# Fitting a nanobody to the helical face of an HxlR-type protein

A tryptophan, with its broad indole ring, marks a largely helical site on this bacterial HTH hxlR-type domain-containing protein. The site also includes a phenylalanine, a tyrosine and several arginines.

The target sequence is: MEKMTTQADCSHVECLREPPPEIAATLAVLDGKWKMLILWQLFRRTCRFNEMRRAIPGVSQHMLTVQLRELESEGIISRTVFPEVPPRVEYALTEHGRSLGHVMRALYEWGETHLARAPLSHPAKADAVQAENRI

The starting nanobody is: QVQLQESGGGLVQAGGSLRLSCAASGISIDDVIMAWYRQTPGKQRERIAIIFGENLIFYVDSVKGRFTISRDDAKNTMYLQMNSLIPEDTAVYYCNLAEVDPKTRPKFWGRGTQVTVSS

Predicted starting complex, target first:
Amino acid sequence: MEKMTTQADCSHVECLREPPPEIAATLAVLDGKWKMLILWQLFRRTCRFNEMRRAIPGVSQHMLTVQLRELESEGIISRTVFPEVPPRVEYALTEHGRSLGHVMRALYEWGETHLARAPLSHPAKADAVQAENRI
Amino acid sequence: QVQLQESGGGLVQAGGSLRLSCAASGISIDDVIMAWYRQTPGKQRERIAIIFGENLIFYVDSVKGRFTISRDDAKNTMYLQMNSLIPEDTAVYYCNLAEVDPKTRPKFWGRGTQVTVSS
């Protein structure tokens, strides 16, 4: 009979426990340089390929194609081909993709608090001083 | 020269509805984060709803299900539909706009519109 050690038994399943797979799956959807930027554009509205490429500085056509295919394969976005000449292709969030809105809100709100703590170089503090309305 | 002009406030009985408007000039609202705030006397200004584009819309719990934020890009105007109003909704309501430029992120405010909900 194997005796359990204290809390530091790293040969036990509990000691080898990674973050919950739910967290890892969410991060994988957002992981990388480009996926968050693509999703941000699609939260704004349905986009055509070149509209997204222009809105995401530095992304190559190949990289954007790869990232869009990955997001589509995970059911986050949809690709619709309209039978025009030449064909018009649009990308949009699916219902499942739009449900990431709660995650985006949490990131935005946490980031606002985080940036307000940075006294030296973050522009969020400058915004709080400069934002005066003209009516 | 960004300007924000709220309208649609007023006096309403509990259970009633109002629609607030925020007309923007000097900037397109398509690429900005816009929000409604409210302030009651003696309290800090509270952000109650945010909108970015078509798909990012958030509410605080106290207004969720009763208030609807929306925008009409052709009119360059944001709206707040307020239903099932209660006296606790009495406040000055402010429209707010923040550009998405992460380095400068200027914020602009309207002058506010009073909403008074009588019991």

Numbering runs sequentially along each chain, without an antibody scheme. All structures and binding outcomes here are computed, and none has been checked by experiment.

In the starting model, the binder's CDR2 lies against target W40, F43 and R44, while CDR1 reaches R44 and Y108. Each candidate is made from the baseline, the best design so far, and compared with it.

## CDR2 and the edge of CDR3

The first candidate carries L56->R, replacing a CDR2 leucine that rests against target W40, F43 and G101. Predicted binding is far weaker, and leucine stays. No reliable binding position emerges, probably because a long, charged side chain suits this nonpolar patch poorly.

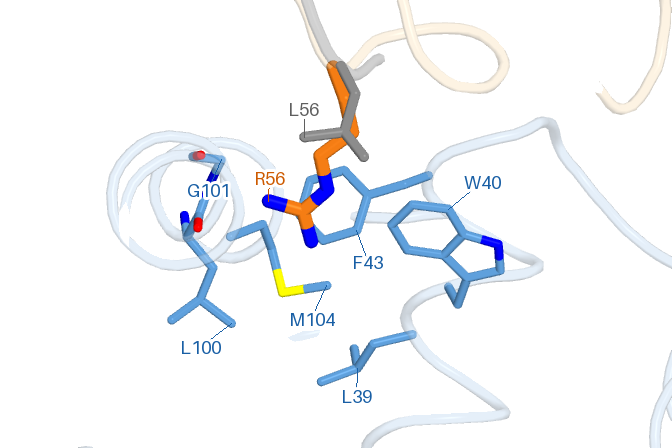
L56->R is overlaid on the earlier pose near target W40, F43 and G101, with the old side chain gray, the new one orange and target residues blue. These views use one predicted model apiece and draw its polar contacts as dashes; some don't hold up in repeat predictions, and the text doesn't count them.

In CDR3, K103->G and P106->E replace a lysine that grazes target P123 and a proline with no lasting contact. The candidate ranks better and becomes the baseline. The binder shifts, but neither new residue holds the target, so the contacts do not explain the gain or show which substitution matters.

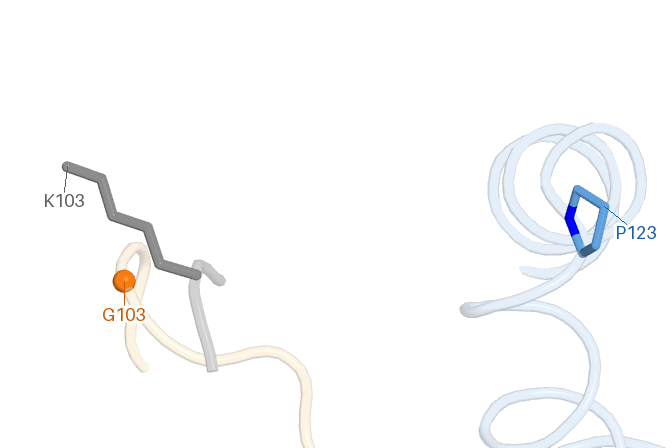
K103->G is shown with target P123.

F52->L removes a CDR2 ring lying against target W40 and R44. Predicted affinity is lower, so phenylalanine remains. Leucine meets W40 and Y108 in a shifted pose, and binder D31 loses its salt bridge to target R44. New contacts elsewhere, including binder I50 against target Y108, apparently fail to compensate.

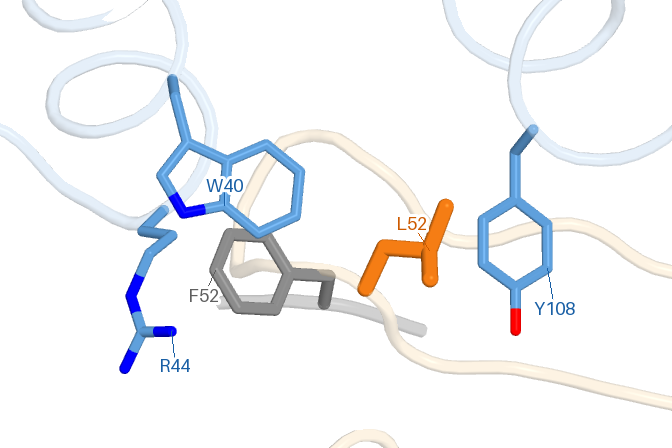
F52->L is shown among target W40, R44 and Y108.

G53->F enlarges a glycine that skims target F43 and R44, while L56->I reshapes the leucine on W40, F43 and G101. The pair ranks far worse and is dropped. The new ring reaches W40, F43 and R44, but isoleucine keeps only F43, and binder E54 loses its backbone hydrogen bond to target R44. Either the added bulk or the altered branching could be displacing the loop.

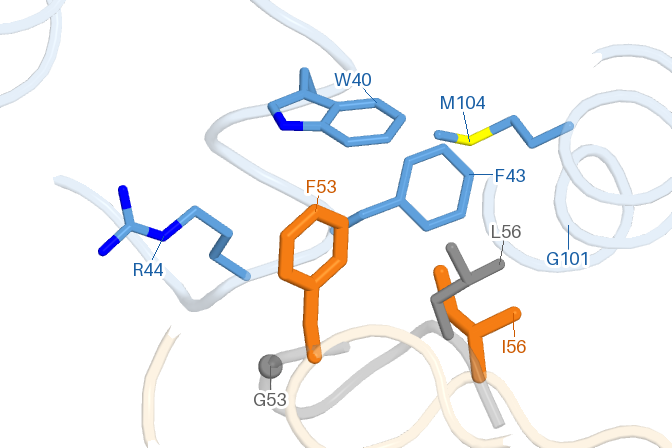
G53->F and L56->I appear with target W40, F43, R44 and G101.

Next come D30->Q and N55->P. In this baseline, binder D30 in CDR1 pairs with target R45, while binder N55 hydrogen-bonds to the backbone of target L42 and F43 and leans on F43, L93 and R98. The candidate is predicted to bind far more weakly and is set aside. Glutamine makes no stable contact, and proline retains only packing against F43. Proline lacks a backbone NH and a polar side chain, which plausibly costs the hydrogen bonds, though the lost salt bridge may also matter.

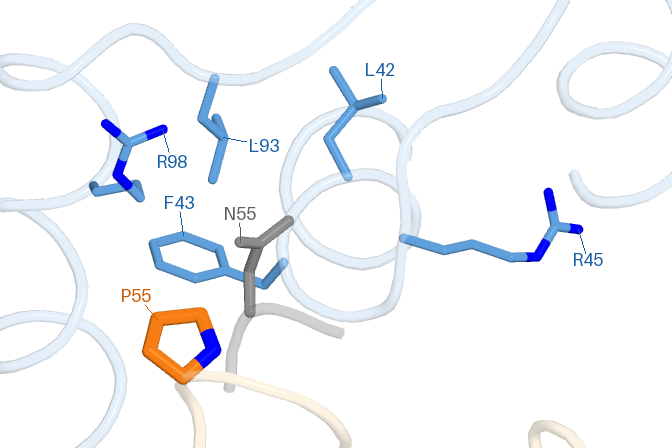
N55->P is shown beside target L42, F43, L93 and R98.

G53->Q changes only the glycine at the fringe of target F43 and R44. Predicted binding is stronger, and Q53 joins the baseline. Glutamine lies against W40, F43 and R44 and hydrogen-bonds to the W40 backbone. As the pose adjusts, binder D73 gains a salt bridge to target R44, although binder E54 loses its backbone bond there. Glutamine seems to fill available space while offering a polar partner to the target's main chain.

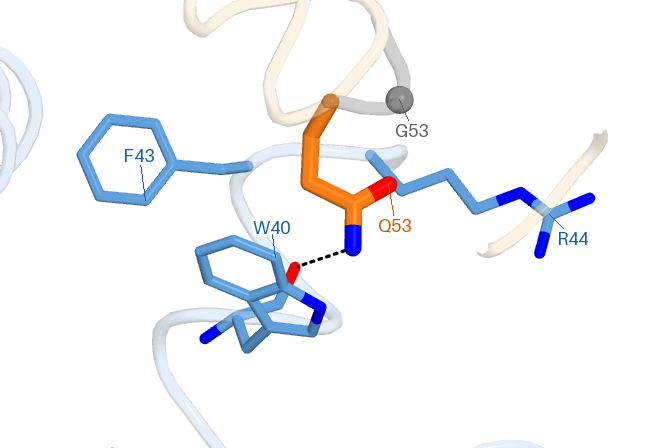
G53->Q is shown with target W40, F43 and R44.

## CDR1 beside the aromatic residues

I33->P replaces a CDR1 isoleucine touching target W40 and Y108, and Q53->A trims the glutamine on W40, F43 and R44. Predicted affinity is far lower, and neither is kept. The model cannot place the binder with confidence. Alanine cannot make a side-chain hydrogen bond and proline may distort CDR1, but their effects cannot be separated.

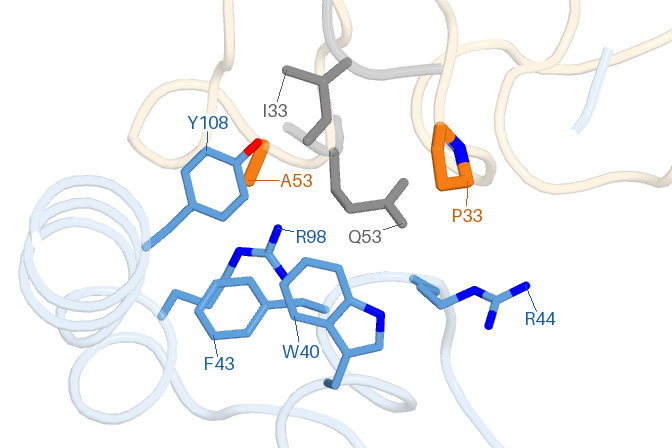
I33->P and Q53->A appear with target W40, F43, R44 and Y108.

D31->S and I33->N alter the aspartate paired with target R44 and the same isoleucine on W40 and Y108. This candidate ranks far worse, leaving the baseline in place. It has no dependable pose, perhaps because it gives up a charge pair and nonpolar packing at once.

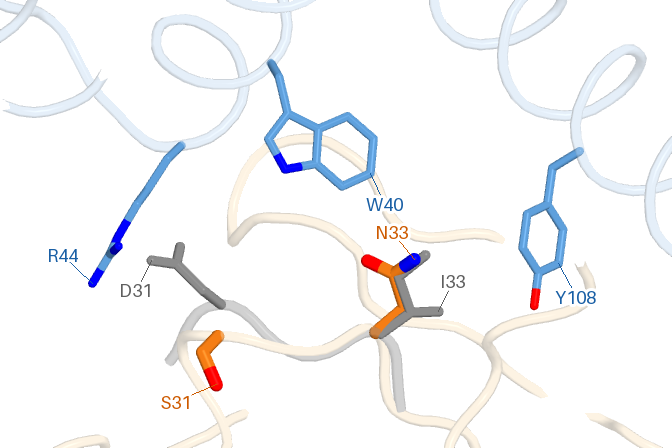
D31->S and I33->N are overlaid on the earlier pose near target W40, R44 and Y108.

## The CDR2 turn and the CDR3 flank

N55->L replaces the asparagine that now hydrogen-bonds to the backbone of target F43 and R44. The substitution is predicted to weaken binding and is not adopted. Leucine preserves the main-chain bond to F43 and settles against F43 and R98. In this setting, that packing apparently does not repay the loss of the amide's hydrogen bonds.

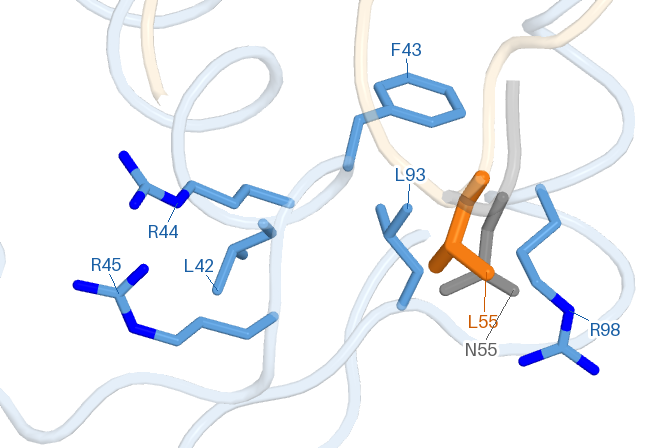
N55->L is shown near target F43, R44 and R98.

G103->D puts a carboxylate at a CDR3 position with no persistent target contact. Predicted binding is far weaker, so glycine stays. No convincing complex forms in the model. Contacts offer no explanation, although the loop's shape or charge might be involved.

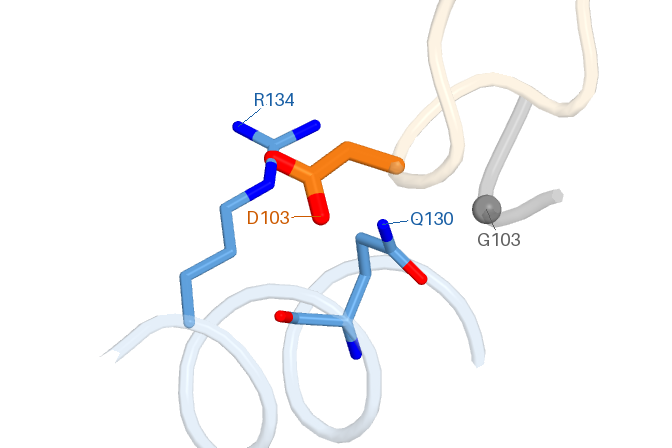
G103->D is overlaid on the earlier pose with target Q130 and R134.

With N55->E, the asparagine bonded to the target backbone at F43 and R44 becomes longer and acidic. The candidate ranks far worse and is discarded. Glutamate forms a salt bridge with target R98, but the position's backbone bonds disappear. So do the bond from binder Q53 to target W40 and the salt bridges from binder D30 and D73 to target R44. The new charge pair seems to come at the expense of the surrounding network.

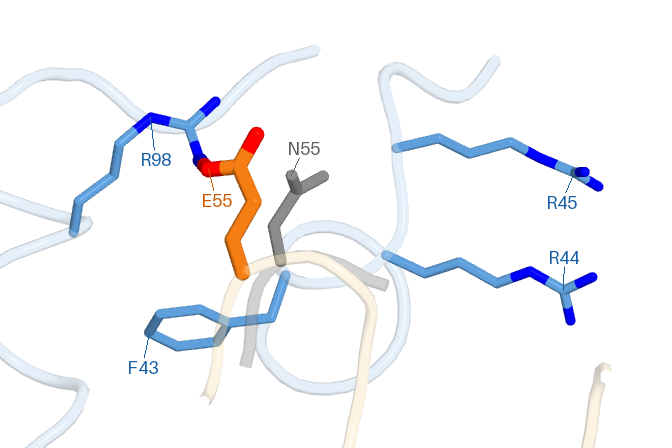
N55->E is shown with target F43, R44 and R98.

Another candidate combines that N55->E substitution with R105->M in the binder's CDR3, where arginine touches target L115 and hydrogen-bonds to its backbone. Predicted affinity is far lower, and the baseline stands. The binder's placement is uncertain. Since glutamate alone is already costly, methionine's share is unknown.

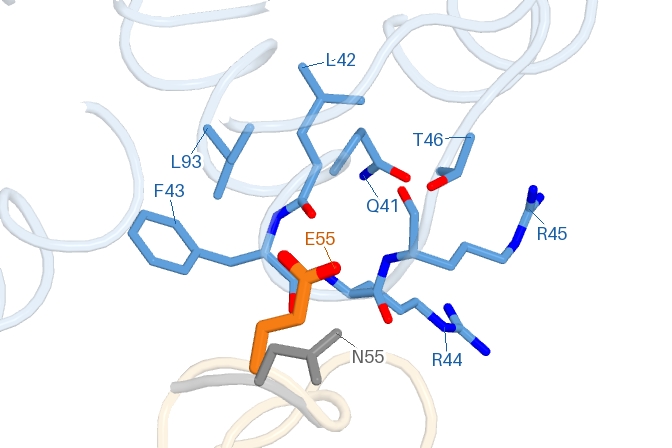
N55->E is overlaid on the earlier pose near target L42, F43 and R44.

F52->L returns, now with Q53 present and the phenylalanine lying against target W40, R105 and Y108. Predicted binding is about the same, and the baseline is retained. Leucine touches only Y108. Binder E54 gains packing with target R44 and binder L56 with target W40, which may offset the salt bridges lost by binder D31 and D73.

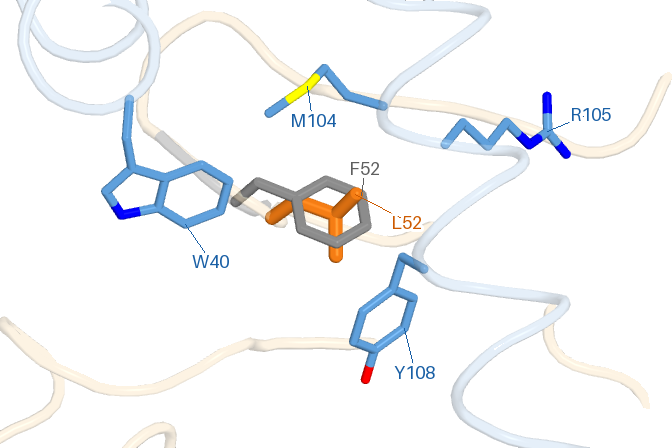
F52->L appears beside target W40, R105 and Y108.

F52->L and N55->L are then made together, replacing the ring on target W40, R105 and Y108 and the asparagine bonded to F43 and R44. The pair is predicted to bind more tightly, and both enter the baseline. Binder L52 meets target Y108, while binder L55 rests on target F43 and R98 and keeps the main-chain bond. In the shifted pose, binder L56 also reaches target W40. Neither substitution helps alone, so the gain probably depends on the loop repacking as a unit.

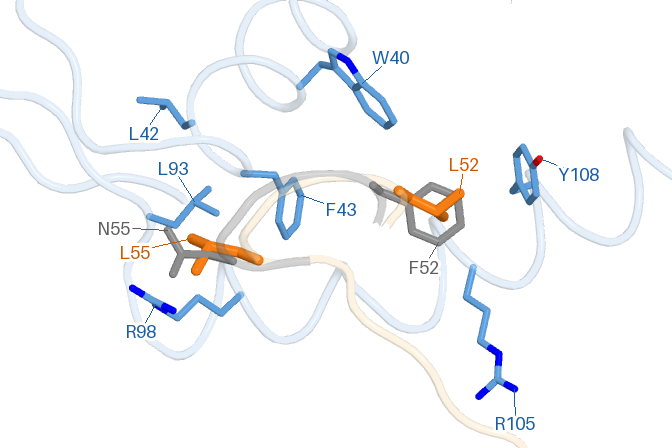
F52->L and N55->L are shown with target W40, F43, R98 and Y108.

## The nonpolar contacts and surrounding loops

In CDR1, I29->L changes a residue with no regular target contact, and I33->P changes one resting on target Y108. The candidate ranks far worse and is not kept. No trustworthy pose is found. Position 33 is a reasonable suspect, since every candidate altering it fares badly, but it is never changed alone.

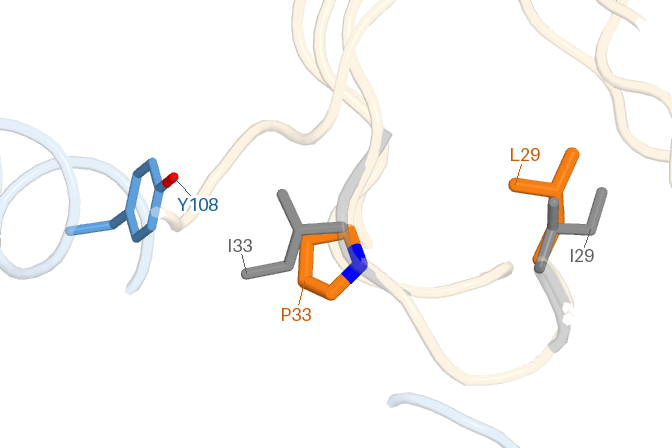
I29->L and I33->P are overlaid on the earlier pose with target Y108.

L56->V shortens the leucine now touching target W40, F43, G101 and M104, while P102->R replaces a CDR3 proline without a stable partner. Predicted binding is far weaker, and both are rejected. Valine reaches only F43 and G101, arginine brushes W40, and binder Q53 loses its hydrogen bond to target W40. Valine's shorter reach is a likely cause, though the CDR3 change may contribute.

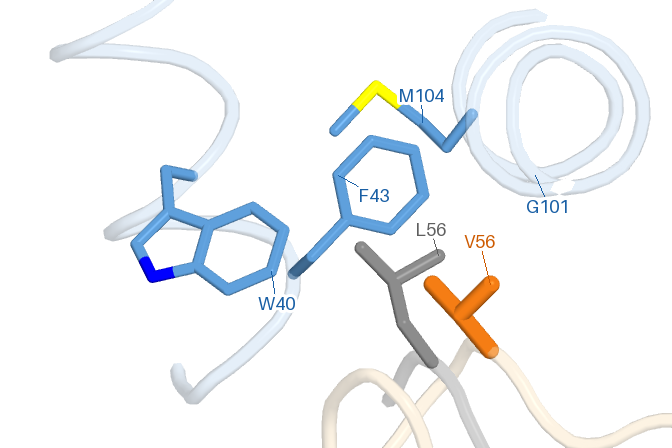
L56->V is shown among target W40, F43, G101 and M104.

E99->L and K107->D alter CDR3 residues that make no sustained contact with the target. Predicted affinity is essentially unchanged, so the baseline stays. Binder R105 trades packing on target L115 for a hydrogen bond to target Y108. Neither new side chain engages the target, which may be why the pair is tolerated.

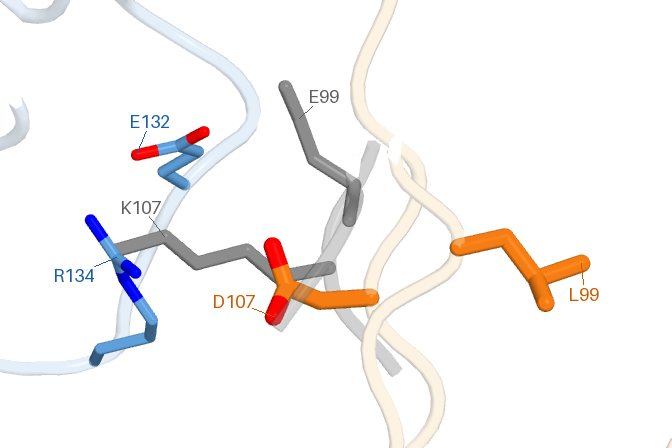
E99->L and K107->D appear with target E132 and R134.

## The whole interface

The best design carries F52->L, G53->Q, N55->L, K103->G and P106->E. It ranks far better than the starting nanobody, and its interface is modeled with confidence.

Its sequence is: QVQLQESGGGLVQAGGSLRLSCAASGISIDDVIMAWYRQTPGKQRERIAIILQELLIFYVDSVKGRFTISRDDAKNTMYLQMNSLIPEDTAVYYCNLAEVDPGTREKFWGRGTQVTVSS

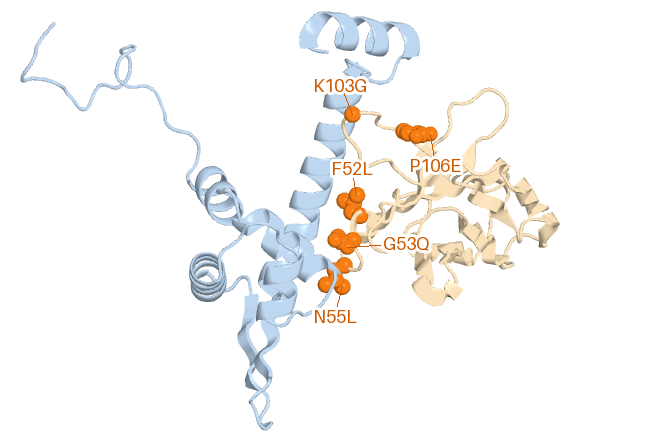
The final complex shows the target in pale blue and the binder in pale orange, with side chains that differ from the start as orange spheres.

The predictions favor a binder whose CDR2 fits closely around target W40 and F43. At binder position 53, glutamine supplies both packing and a hydrogen bond to the target backbone. At 56, leucine spans target W40, F43, G101 and M104. Leucines at 52 and 55 are favored as a pair, with the main-chain bond from 55 to target F43 intact.

Around this core, the favored design keeps nonpolar I33 and I50 against target Y108, and aromatic F58 against target G101 and R105. Its acidic D30 and D31 pair with target R44, and its framework R47 with target E112.

The predictions argue against arginine at binder position 56, glutamate at 55 and aspartate at 103. Less certainly, because they appear only alongside other substitutions, they also disfavor beta-branched residues at 56, phenylalanine or alanine at 53, proline at 55, and proline or asparagine at 33.